The binder covered a mostly helical surface of DinB, a damage-inducible protein from Paenibacillus. This surface mixed hydrophobic and aromatic side chains with polar and charged ones, and the 94-residue minibinder met it mainly with its first and third helices. Every structure and binding effect described here was predicted by computer, and none was measured.

Target sequence: MIITPIFNQLNIAIQSLIHMSEQFTEEELSKCPITNKRSMMEVLIHIAVICRADYVISCEATIDEMSEFYKRNEPITLSEIRRDLSANYQYLYQVYAGYTQEELHEIKTSYWGVSYSRYEWLLEIVAHVYHHRGQLHSMLAQNVRDPLVALFQ

Starting binder sequence: HSMGEFSEEEEDEIFAMLLLIIRFLSEQEEYAEDNPDEEQLEEALEMLERFRRMIREMAEAMPDNPDFQEAARFAERMVDRYEARVRELAAEYS

Backbone model:
């Protein structure tokens, strides 16, 4: 499957994020280290929905539909965050496993005007998750303690 | 010899390298910003040019793999985006 190596990399990110979340308390994660910036908890909440949110965007959801999506689907607790990290990854995998080669190459346009094939949207999701993994790791290392992360395979 | 004579295993290794470049570029974006100096910005531009060259060489090695071509194009757009940001910051030193 041409998507398998991409999902392998996404799974590494998801599992390492779950592992990082287990090393800290909600109190530690709720600190806002920079006044104008997200807390570490807010970054985790954002990551927890990416696999589903970016997929819905790639289905050409409007800005209003995405606003409603976030209201309904953002987790609140670390337990919910970890559940959603796993569940949203599995949802994305099941959807992509069902696409034909022709469907993977169909162009989908986000509500802000970016056009990618479904295959490129999957790469965007991987990049988006890893971007925030790097952000979260840096925030934790600087403001709490060095997180222990599973090494790259 | 043609570069299209890679085994399936060799093609998978090249694809893994491309995904590692995408992963590396994705993780290097940071929210806690120091004002990087000119030397750091020049080093970033050199790194980005090395990645661009590697991506293009990998794409040239796999001309008949449309999925790889699409992933390589995606990676090159990431390099272009990061380069534009670095050049914008560098303009503040001129």

At the start, the binder's first helix ran from target P5, I6 and Q9 to target Y130, H131 and R133. Its third helix lay against target I2, Q101, H105 and the stretch from Y116 to E124. All edits were made in the binder, and each variant was built from and compared with the running best, initially the starting design.

## Variant 1: E27I

The predicted effect of E27I was strongly negative. Binder E27, in the first helix, had rested against target Y130 and G134 and formed a salt bridge with target R133. Isoleucine cannot pair with that charge, which may have mattered in this setting, but the variant could not be placed reliably on the target, so its contacts were unknown. The edit was dropped.

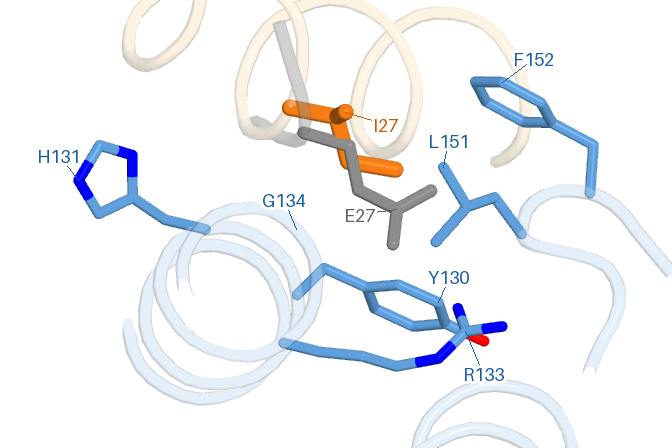
E27I is shown near target Y130, R133 and G134, with the old side chain gray, the new one orange and the target's residues blue. In every panel, a dashed line is a polar contact in that particular model; only those that persist from model to model count as bonds in the text.

## Variant 2: I22F and Y31H

Together, I22F and Y31H ranked far worse. Binder I22, in the first helix, had only grazed target L123 and A127, while the loop residue Y31 had no consistent contact. A bulky phenylalanine might have crowded the interface or disturbed the binder's fold, but no dependable model of the complex emerged to show this. Neither edit was kept.

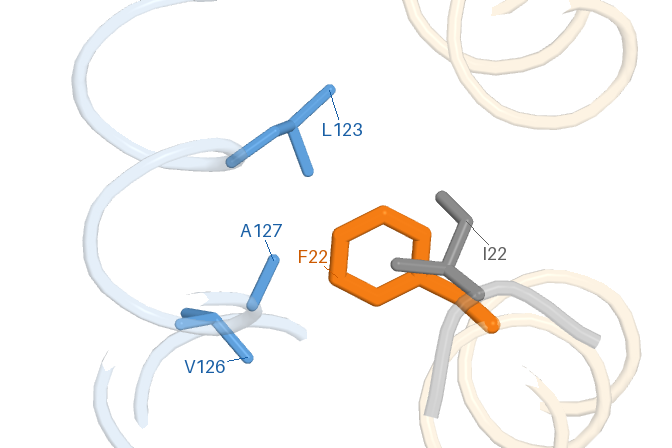
I22F is shown beside target L123, V126 and A127.

## Variant 3: I22N, Y31I and E70Q

The combination of I22N, Y31I and E70Q was far inferior by the score. Asparagine put a polar group where binder I22 had faced hydrophobic residues, and Y31I changed a loop residue with no stable contact. In the third helix, E70 had hydrogen-bonded to target H105 and S117, and glutamine removed its charge. The binding arrangement became uncertain, leaving the cause unresolved, and all three edits were discarded.

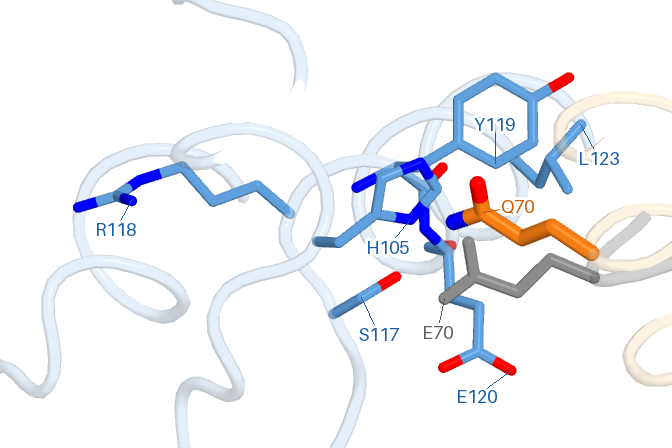
E70Q is shown near target H105, S117 and E120, with the variant laid onto the earlier design's pose.

## Variant 4: S26A

S26A was predicted to be helpful. Binder S26, in the first helix, had touched target A127 and Y130 and made a backbone hydrogen bond to target H131. Alanine retained the A127 contact and that bond, while binder E27 gained a hydrogen bond to the backbone of target G134.

Contact with target Y130 was lost here, as were those of binder E29 with target H131 and binder F74 with target Y116. The gain plausibly arose because alanine favors a helix and brings no hydroxyl to a close, nonpolar contact. This variant became the running best.

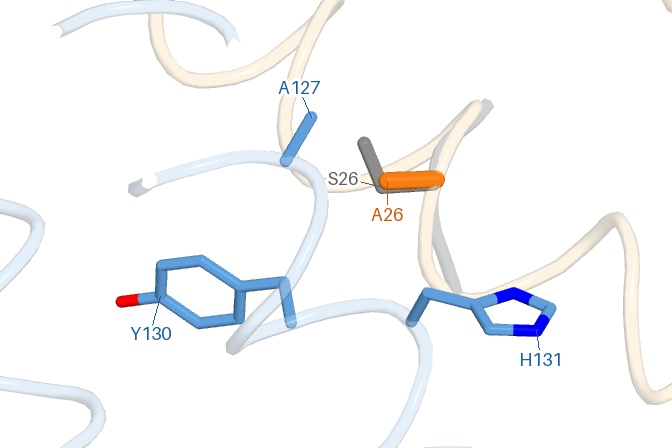
S26A is shown with target A127, Y130 and H131.

## Variant 5: R23E and E27Q

Pairing R23E with E27Q had a large negative predicted effect. From the first helix, binder R23 had lain against target Y130 and hydrogen-bonded to target Q9 and the backbone of target L151 and Q153. Glutamate lacks arginine's reach and hydrogen-bond donors, and E27Q removed the charge that paired with target R133. Either change could explain why no reliable complex was predicted, and both were dropped.

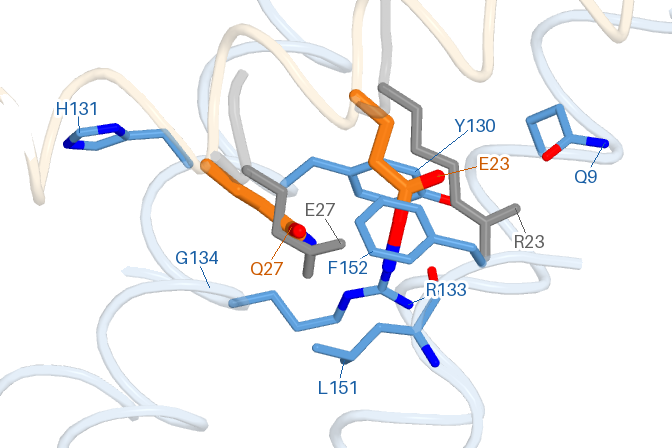
R23E and E27Q are shown near target Q9, Y130, R133 and L151.

## Variant 6: L19P and R23E

With L19P and R23E, the design ranked far worse. Binder L19 had nestled against target P5, I6 and Q9. Proline within the first helix would be expected to disrupt its backbone hydrogen bonding, while glutamate again replaced the well-connected R23. The model could not settle on a placement, and the running best stood.

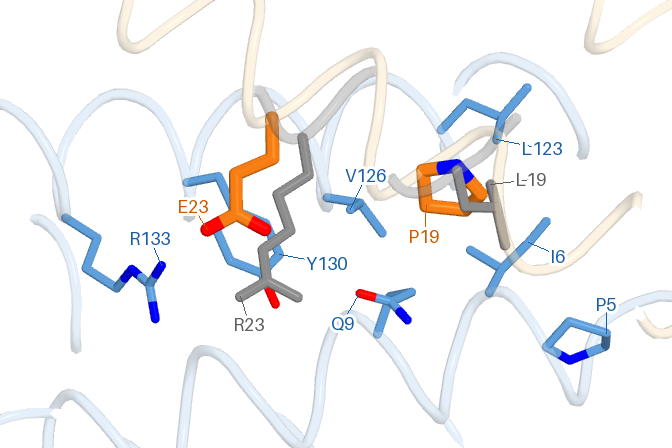
R23E and L19P are shown near target P5, I6, Q9 and Y130, with the variant laid onto the earlier design's pose.

## Variant 7: D67F and E70I

D67F with E70I was superior by the score. In the third helix, binder D67 had touched target I2 and Y119 and hydrogen-bonded to target Q101 and H105. Phenylalanine gave up those bonds but pressed against the same residues and also reached target L104. At binder position 70, isoleucine lost the hydrogen bonds to target H105 and S117, stayed against target Y119 and E120, and removed a negative charge from beside E120.

Broader nonpolar contact and less repulsion probably outweighed the lost bonds and the loss of binder F15's contact with target I6. Neither edit was tested alone, and both entered the running best.

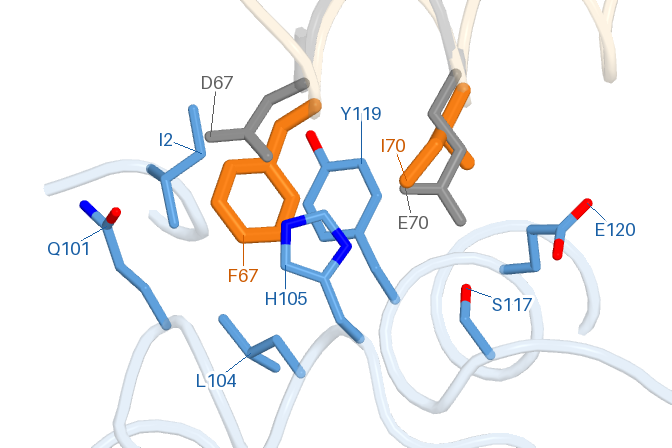
D67F and E70I are shown among target I2, Q101, L104, H105, Y119 and E120.

## Variant 8: E27I and Y31Q

E27I combined with Y31Q was predicted to be harmless, ranking about level with the running best. Binder I27 gave up the salt bridge to target R133 and the hydrogen bond to target G134, and lay against target Y130, L151 and F152. Binder Y31 had by now come to touch target G134, S138 and L151, and glutamine added hydrogen bonds to S138 and the G134 backbone.

Elsewhere, binder E30 gained a hydrogen bond to target H131, and binder R23 no longer sat close to the like-charged target R133. These changes, or the edits already adopted, may explain why E27I was tolerated here but not in variant 1. The pair was not carried forward.

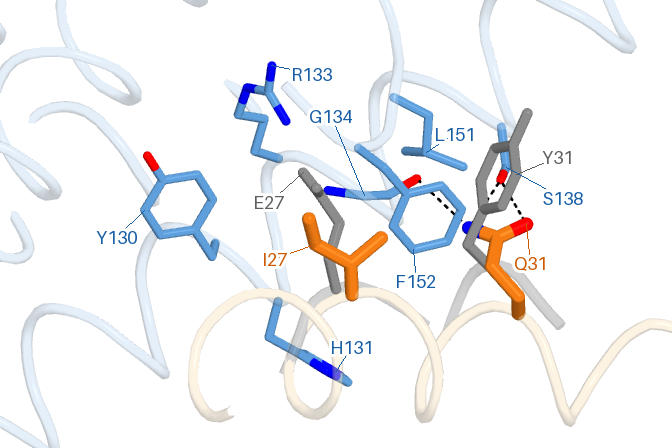
E27I and Y31Q are shown near target Y130, G134, S138, L151 and F152.

## Variant 9: R23Q and E27D

The predicted effect of R23Q with E27D was negative. Binder Q23 kept hydrogen bonds to target Q9 and L151 but no longer reached target F152 or Q153. Binder D27 preserved the salt bridge and backbone hydrogen bond, yet lost its close fit against target Y130, G134 and L151. Binder A26 also lost its bond to target H131. The shorter side chains apparently covered this region less well, and both were rejected.

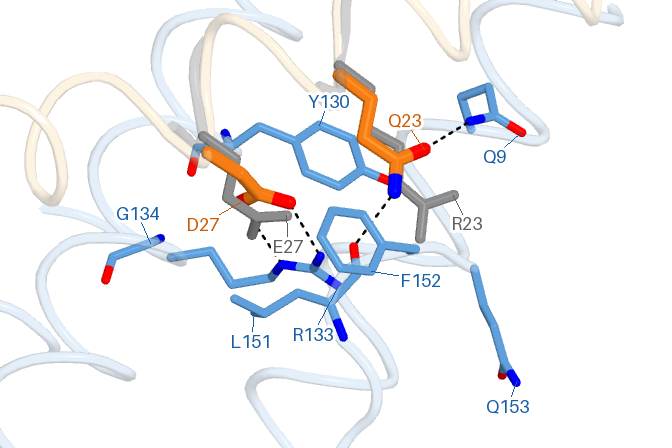
R23Q and E27D are shown with target Q9, Y130, R133, L151 and Q153.

## Variant 10: H1S, L19I and E30W

The variant carrying H1S, L19I and E30W ranked better. Binder position 1 made no lasting contact before or after. Binder I19 met target P5, I6 and Q9 just as leucine had, and neighboring L20 gained contact with Q9. In the loop, E30 had touched target Q135, whereas tryptophan found no consistent partner, and binder E27 and Y31 lost touch with target L151.

The contacts did not clearly explain the gain or single out one edit. All three passed into the running best.

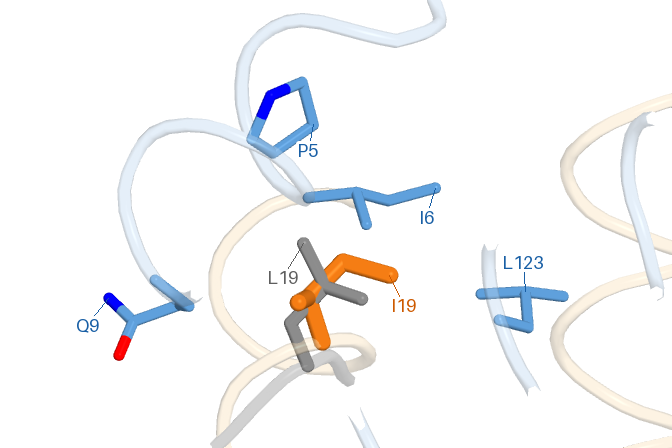
L19I is shown against target P5, I6 and Q9.

## Variant 11: A16S, E27D and E33V

A16S, E27D and E33V were jointly predicted to be harmful. Binder position 16 still only brushed target P5, and loop position 33 remained without a stable contact. Binder D27 kept the salt bridge to target R133 and the hydrogen bond to target G134, but fitted less closely against G134. As in variant 9, binder A26 lost its bond to target H131, hinting that the shorter acid shifted the helix. The edits were set aside.

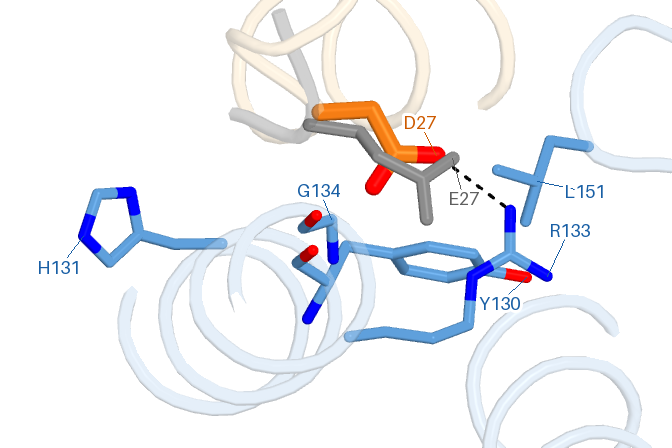
E27D is shown near target Y130, H131, R133 and G134.

## Variant 12: R23D and A71K

By the score, R23D with A71K was far inferior. Aspartate was poorly suited to reproduce binder R23's hydrogen bonds to the target's backbone. In the third helix, lysine put a long, charged side chain where binder A71 had sat against target L123. Both were plausible liabilities, but no trustworthy placement was found, and neither was retained.

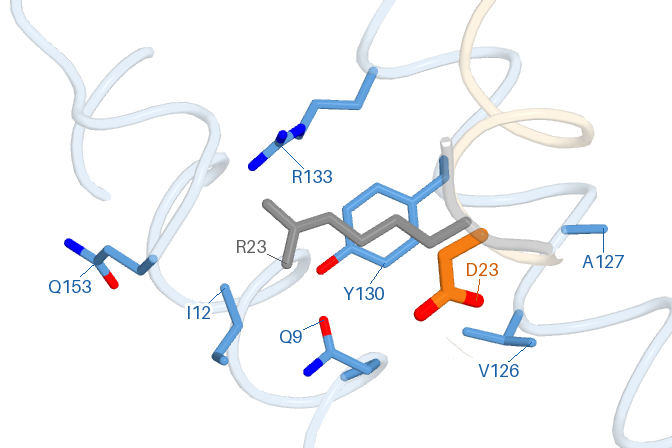
R23D is shown near target Q9, Y130, R133 and Q153, with the variant laid onto the earlier design's pose.

## Variant 13: F15N, L20V and E46A

F15N, L20V and E46A left the ranking essentially unchanged. Binder F15 had leaned on target P5 and Y119, which asparagine only skimmed. Binder V20 kept leucine's contact with target Q9, and position 46, in the second helix, had no regular contact in either form. New contacts from binder A16 to target P5 and binder R23 to target Q9 may have offset the missing ring. The running best stayed.

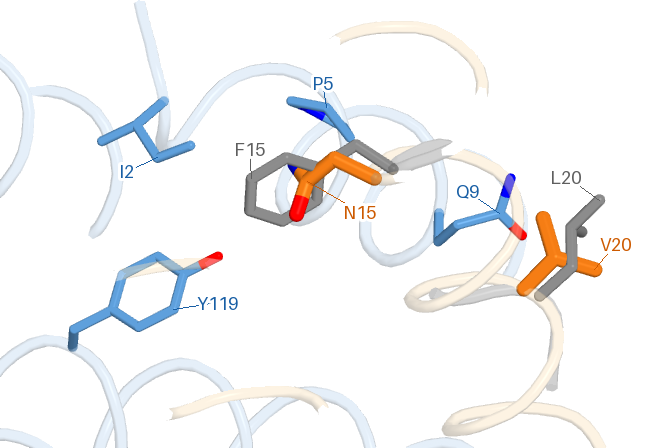
F15N and L20V are shown near target I2, P5, Q9 and Y119.

## Variant 14: D12F, A16V and F24Y

The predicted effect of D12F, A16V and F24Y, all in the first helix, was neutral. Binder F12 reached target T4 and P5, which aspartate had not, and V16 sat more firmly against P5 than alanine. Binder Y24, however, lost phenylalanine's contact with target F152. The gains and loss may have canceled, or each may have mattered little. None was adopted.

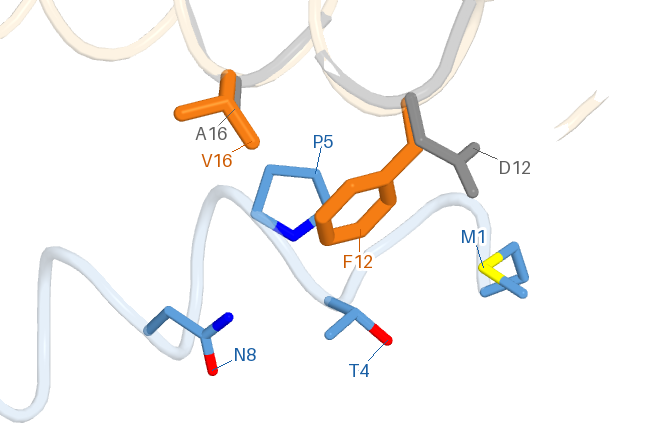
D12F and A16V are shown beside target T4 and P5.

## Variant 15: D12E and E29S

D12E with E29S ranked about the same as the running best. Binder position 12 had no persistent contact with either acid. In the loop, binder E29 had scarcely met target H131, whereas serine hydrogen-bonded to it. The new bond brought no evident advantage, and the pair was not kept.

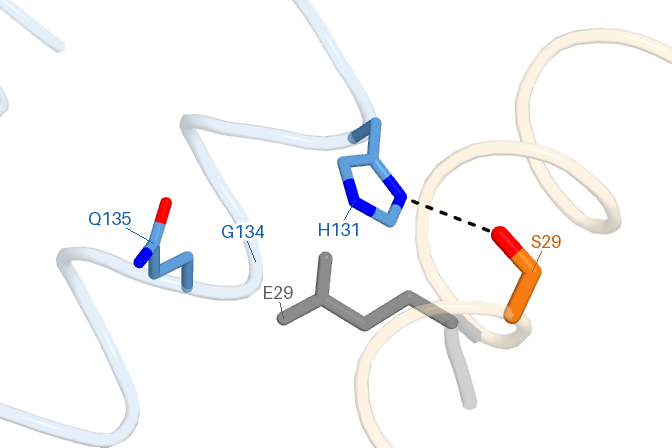
E29S is shown near target H131, G134 and Q135.

## Variant 16: R23N, E27D and F67Y

R23N, E27D and F67Y were together predicted to be very harmful. Binder N23 still touched target Y130 but lost the hydrogen bonds to target Q9, L151 and Q153. Binder D27 lost the salt bridge to target R133. Binder Y67 kept most of phenylalanine's contacts and added hydrogen bonds to target H105 and the Q101 backbone. The losses along the first helix seemed the likelier cause, and all three edits were dropped.

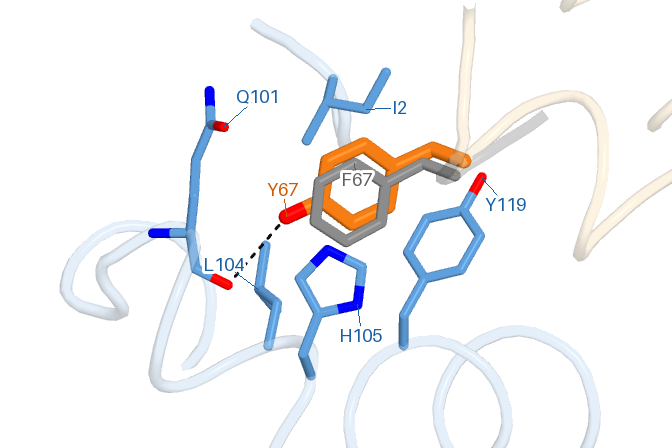
F67Y is shown among target I2, Q101, L104, H105 and Y119.

## Variant 17: E29S

On its own, E29S had no appreciable predicted effect. Binder S29 again turned a glancing contact with target H131 into a hydrogen bond, while binder Y31 gained contact with target G134 and binder F24 lost target F152. A bond from a loop may gain little over bonding to water. The running best was unchanged.

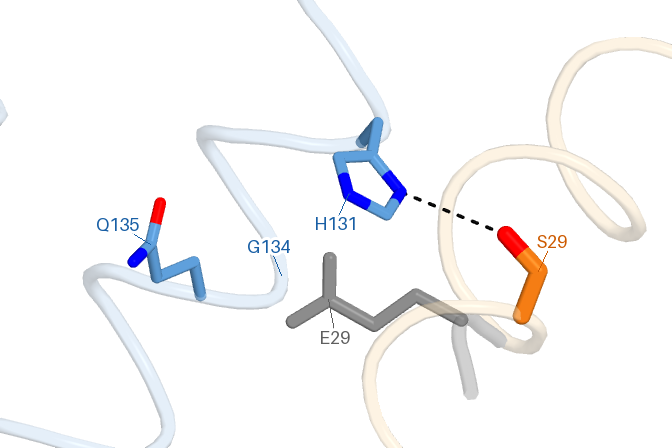
E29S is shown with target H131, G134 and Q135.

## What the predictions favored

The overall best was variant 10, carrying H1S, L19I, S26A, E30W, D67F and E70I. It ranked far better than the starting design, and its interface was predicted with confidence.

Final binder sequence: SSMGEFSEEEEDEIFAMLILIIRFLAEQEWYAEDNPDEEQLEEALEMLERFRRMIREMAEAMPDNPFFQIAARFAERMVDRYEARVRELAAEYS

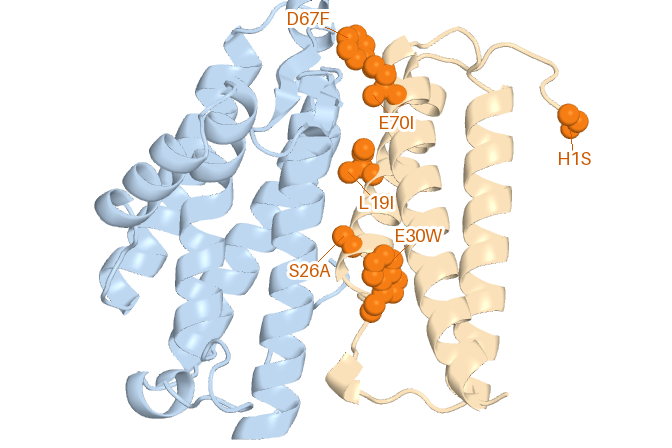
The whole final complex is shown with the target pale blue, the binder pale orange and the side chains that differ from the start as orange spheres.

On the binder's first helix, the predictions favored a hydrophobic side chain at 19 against target P5, I6 and Q9, and a small alanine at 26 against target A127. Arginine at 23 reached target Q9 and the backbone of L151 and Q153, while glutamate at 27 paired with target R133, although isoleucine could stand in for it in one setting.

On the third helix, they favored an aromatic residue at 67, against target I2, L104, H105 and Y119, together with a nonpolar one at 70 beside target E120. Binder A71 and F74 covered target L123, and binder R77 formed a salt bridge with E120.

Extra contacts from binder positions 12, 16 and 29 brought no net predicted gain. The changes to avoid were shorter replacements for R23, aspartate at 27, proline at 19, lysine at 71, and phenylalanine or asparagine at 22, though each was tested only alongside other edits. Overall, the predictions favored nonpolar side chains around target Y119 and long, charged ones that could reach their partners around target Y130 and R133.